# Swapping side chains on a nanobody against a CS domain

The surface this nanobody covers is a stretch of loop and beta strand at the start of the CS domain of Xenopus tropicalis cytochrome b5 reductase 4, plus neighbouring strands and loops. It offers histidine, tryptophan and tyrosine rings, flanked by polar groups.

Target sequence: ESHPWYDWFQTESLVTVAVYTKMKNVCSELVIVDHLENVLRGEIIIGDYSYLLHSELSHPVQKDIEVKVSATAGKIEIKMKKKEPVSWKSLG

Starting nanobody: QLQLVESGGGLVQAGGSMRLSCAASGTISGLMMGWHRQAPGKQRELVAKIDGDDADYDDSVKGRFTISRDNTKNTVYLQMNSLKVEDTAVYYCAAQPPYNILNSYWGQGTQVTVSS

Backbone model:
Amino acid sequence: ESHPWYDWFQTESLVTVAVYTKMKNVCSELVIVDHLENVLRGEIIIGDYSYLLHSELSHPVQKDIEVKVSATAGKIEIKMKKKEPVSWKSLG
Amino acid sequence: QLQLVESGGGLVQAGGSMRLSCAASGTISGLMMGWHRQAPGKQRELVAKIDGDDADYDDSVKGRFTISRDNTKNTVYLQMNSLKVEDTAVYYCAAQPPYNILNSYWGQGTQVTVSS
Repeated sequence: ESHPWYDWFQTESLVTVAVYTKMKNVCSELVIVDHLENVLRGEIIIGDYSYLLHSELSHPVQKDIEVKVSATAGKIEIKMKKKEPVSWKSLG
Repeated sequence: QLQLVESGGGLVQAGGSMRLSCAASGTISGLMMGWHRQAPGKQRELVAKIDGDDADYDDSVKGRFTISRDNTKNTVYLQMNSLKVEDTAVYYCAAQPPYNILNSYWGQGTQVTVSS
């Protein structure tokens, strides 16, 4: 069974963390239990496994986090709005 | 700190073939390995990944690209066949531990240009 793969990418105003699961029947419940302006923390449940998301972010983000699940692609996207429209050199 | 260095990119005619290599500075045997690409003006996208013996591909390259690894040489390959102009991009090698999925290592990239 393949572990999730992650990537991240950005626009001028958004940072997106993409998690690729490849599990076709995943109705993933991403639980983001706590975040500060510069920390992303959450938990992804895939089958019988729980994967912790933890990143000290390079730059601050706004409070609201959007989670989008693409069932056909087996992808979870965590979208965060930047506080400042700066280009990030790295996620964390 | 694991370092990844891509090589093998360049200019190729449409319909041609090219093999990319990714040399790691340390052991990769316990890591998931992958290739991403970023075309001008587009977001970076996962092209292929390999976890142990399990390879997965983006639909746009399935059947044309093959990812492989040689753990004894700490090297990952991307064999690209039947290349299209749309495959023009900077290709990046990446390595991720199977736990704590936000920790990854990235190479600096190698340019692939497919001309018609």

Every structure and outcome here comes from computation, not from an assay. Numbering is sequential along each chain. Each mutant is built on the parent, the best design so far, and residues are the nanobody's unless marked as the target's.

## Q96W + P98L + L102Y

In CDR3, Q96 rests on target W5 and Y6 and hydrogen-bonds to the latter's backbone. P98 meets target H3, and L102 touches target Y6, L53 and S55. If we introduce these swaps, we see looser predicted binding. No reliable pose emerges. The bulkier side chains may crowd the site, but none can be singled out.

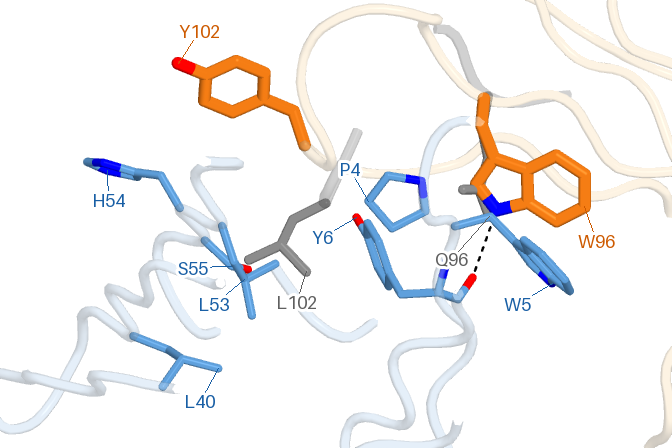
L102Y and Q96W near target W5, Y6 and L53, with old side chains gray, new ones orange and target residues blue. Here and below, any dashes link polar atoms that lie close in one sampled model; a bond that most other predictions lack is treated as absent in the text.

## M33L

M33, in CDR1, only grazes target W5. Relative to the parent, M33L is predicted to be neutral for binding. Leucine grazes the same ring, suggesting a minor role for this position, and the parent stays.

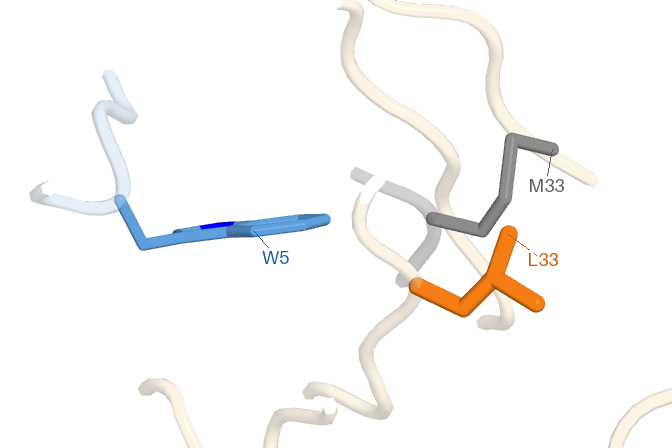
M33L beside target W5.

## D56Q

D56, in CDR2, lies against target K22. Under D56Q, predicted binding is worse. The nanobody's placement becomes uncertain, perhaps because neutral glutamine gives up an attraction to the positive lysine.

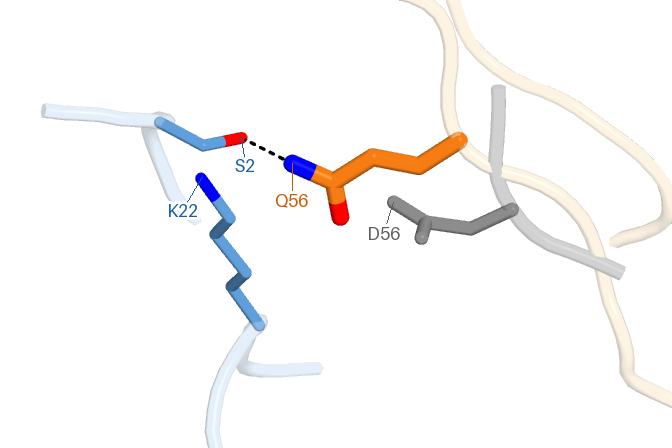
D56Q with target S2 and K22.

## D51T + A95W + P98H

CDR2's D51 touches target S2 and hydrogen-bonds to target H3. In CDR3, A95 brushes target W5 and P98 leans on target H3. With these swaps, we expect looser binding. There is no dependable pose, and disturbing both partners of the histidine is one possible cause.

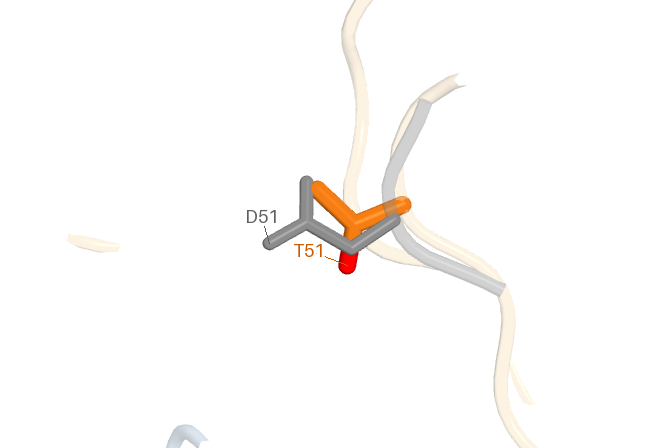
D51T, with the old binder laid onto the new pose.

## M32L + Q96I + L102E

CDR1's M32 covers target H3 and W5, while Q96 and L102 both hold target Y6. This trio is predicted to be detrimental to binding. With no trustworthy pose, contacts cannot tell us which swap matters.

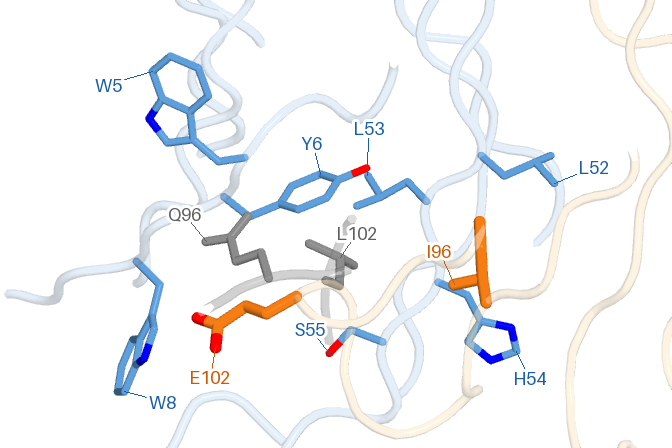
L102E and Q96I near target W5, Y6, L53 and S55.

## L102N

L102 sits against target Y6, L53 and S55, and its backbone hydrogen-bonds to that tyrosine. Under L102N, modelled binding is better, and this mutant becomes the parent.

Asparagine hydrogen-bonds to target S55 and the backbone of target G92, while neighbouring I101 picks up target V17 and L91. A small, neutral amide probably suits this polar spot and lets the isoleucine do the hydrophobic packing. Tyrosine and glutamate were tried here only alongside other swaps, so they offer no clean comparison.

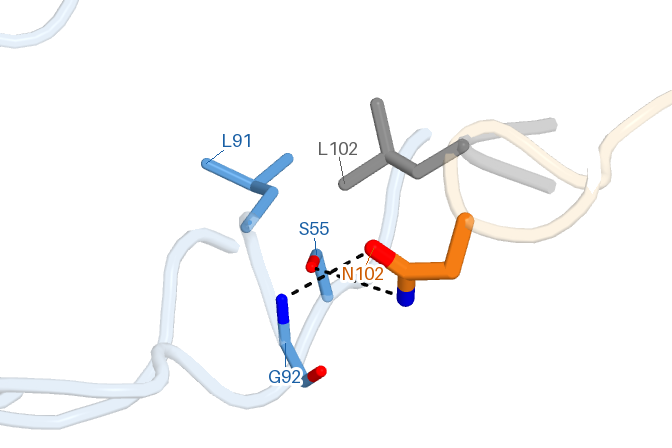
L102N with target S55, L91 and G92, the old binder laid onto the new pose.

## Q96I

Now Q96, which spans target W5 and Y6, changes alone. If we introduce isoleucine, we see far looser predicted binding. No convincing pose remains. Isoleucine's side chain cannot hydrogen-bond to the backbone of target Y6, so glutamine's amide is plausibly an anchor.

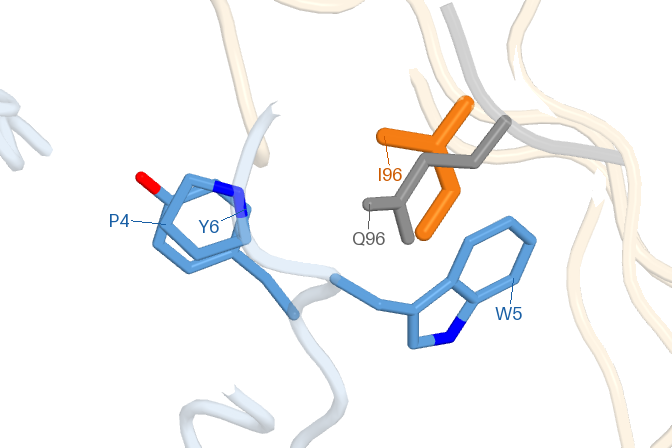
Q96I with target P4, W5 and Y6.

## D51T + P98H

D51 and P98 both contact target H3, and this time A95 is left alone. The pair is computed to be detrimental to binding. The pose is unresolved even without A95W. Threonine may lose aspartate's hydrogen bonds, or histidine may reshape a loop that proline stiffens.

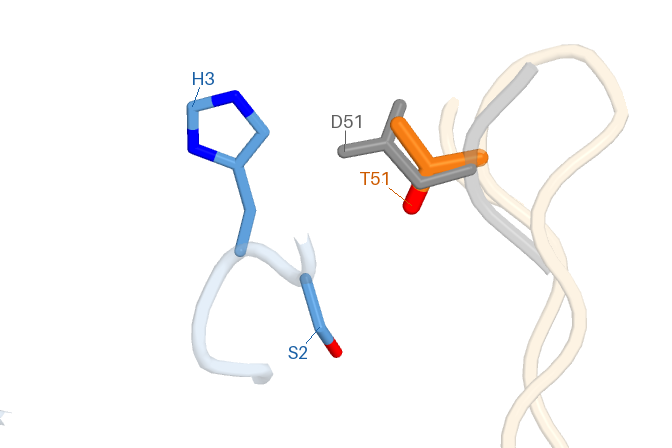
D51T beside target S2 and H3.

## N100D

N100, in CDR3, has no lasting contact with the target. Under N100D, predicted binding is essentially unaffected. Aspartate finds no partner either, which probably explains the tolerance despite contact shifts elsewhere. The parent is kept.

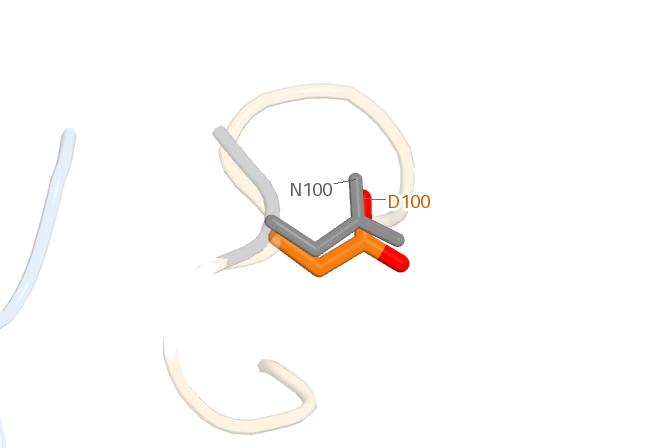
A close-up of N100D.

## G34I

G34, in CDR1, lies just within reach of target W5. Put isoleucine here, and we expect much looser binding. The complex has no reliable arrangement. Glycine likely leaves room for the tryptophan ring, room that a branched side chain would fill.

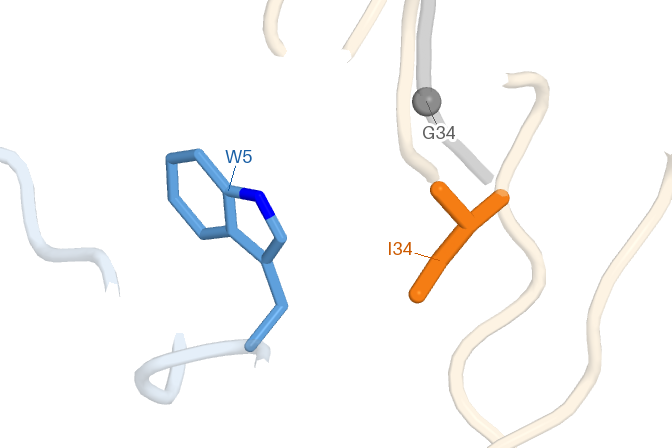
G34I next to target W5.

## D51E + Y99G

D51 hydrogen-bonds to the side chain and backbone of target H3, while CDR3's Y99 rests on target H3 and Y51. Together, the swaps are predicted to benefit binding, and both pass into the parent.

Glutamate keeps the hydrogen bonds and adds packing against target H3, while glycine only skims target H3 and Y6. The longer acid may fit better, or losing the ring may relax CDR3; neither swap is tested alone.

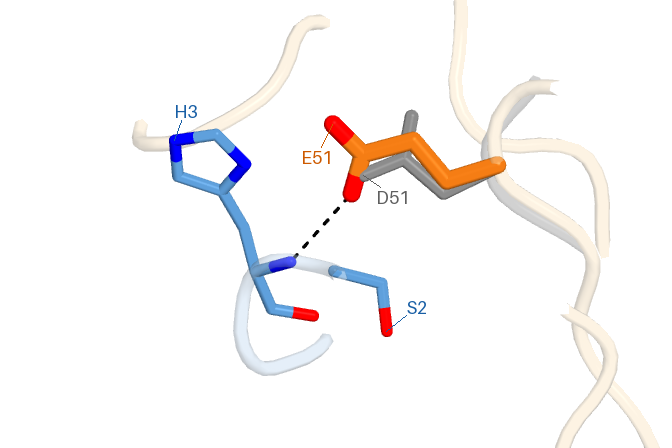
D51E with target S2 and H3.

## D54Q + A95Y

CDR2's D54 touches target S2, and A95 is at the fringe of target W5. Under these swaps, computed binding is about the same, so the parent stands.

Glutamine hydrogen-bonds to the backbone of target E1, and tyrosine hardly engages target W5. Packing appears at target M23, but the salt bridge from R44 to target D7 and the hydrogen bond from H36 to target W5 disappear. Gains and losses may cancel.

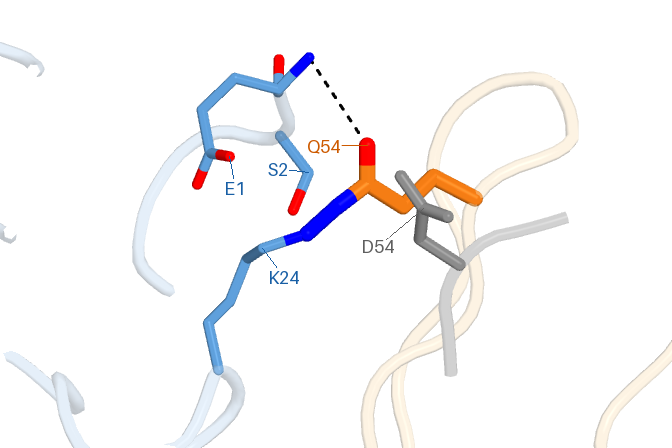
D54Q with target E1, S2 and K24.

## Q96Y + I101V

Q96 holds the backbone of target Y6, and I101 nestles among target Y6, V17, L53 and L91. With both swaps, we see far looser predicted binding. No credible pose is found. Losing the amide again is a likely cause, though the shorter valine could also cost packing.

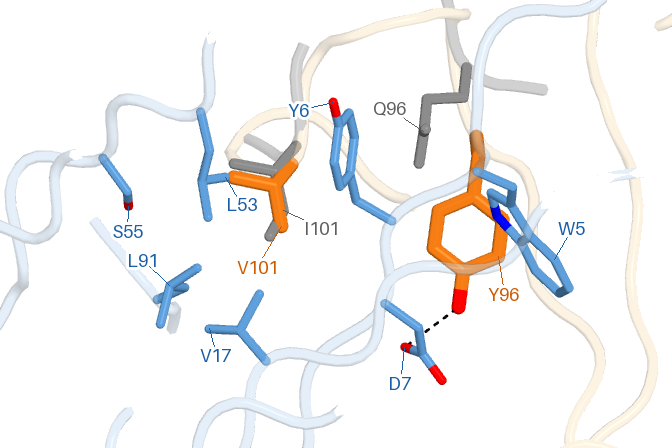
I101V and Q96Y among target W5, Y6, V17, L53 and L91.

## L31Y + N100D + S104I

CDR1's L31 has no consistent target partner, while CDR3's N100 and S104 lightly touch target Y6. The combination is predicted to be beneficial for binding and becomes the parent.

The new residues stay peripheral, with I104 brushing target W5, Y6 and D7. Elsewhere, D54 gains a hydrogen bond to target S2 and I101 reaches target W8. The effect may be indirect, and the contacts do not reveal which swap is responsible.

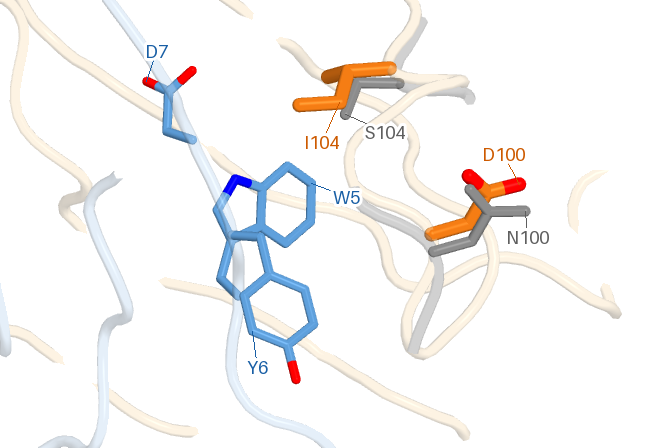
S104I and N100D near target W5, Y6 and D7.

## What this target wants

The best design carries L31Y + D51E + Y99G + N100D + L102N + S104I. Its predicted binding is far better than the starting nanobody's, with moderate confidence in the modelled interface.

Final nanobody: QLQLVESGGGLVQAGGSMRLSCAASGTISGYMMGWHRQAPGKQRELVAKIEGDDADYDDSVKGRFTISRDNTKNTVYLQMNSLKVEDTAVYYCAAQPPGDINNIYWGQGTQVTVSS

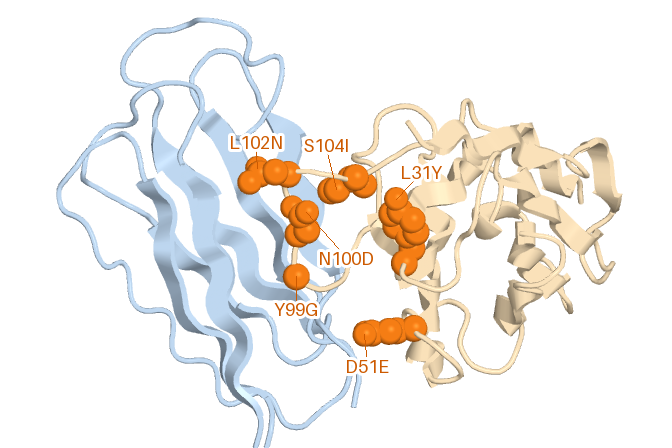
The final complex, target pale blue and binder pale orange, with side chains that differ from the start as orange spheres.

The predictions favor a cradle for target W5, built from M32, H36, L46, K49, A94 and Q96, with glycine at 34 apparently leaving space. Target S2 and H3 take hydrogen bonds from K49 and the CDR2 acids at 51, 54 and 56, while framework R44 pairs with target D7.

In CDR3, they favor glutamine at 96 for the backbone of target Y6, hydrophobic isoleucine at 101 for the patch around target V17 and L91, and asparagine at 102 for target S55 and G92. They argue most strongly against bulk at 34 and against replacing Q96, and also disfavor D56Q and the D51T + P98H pair around target H3.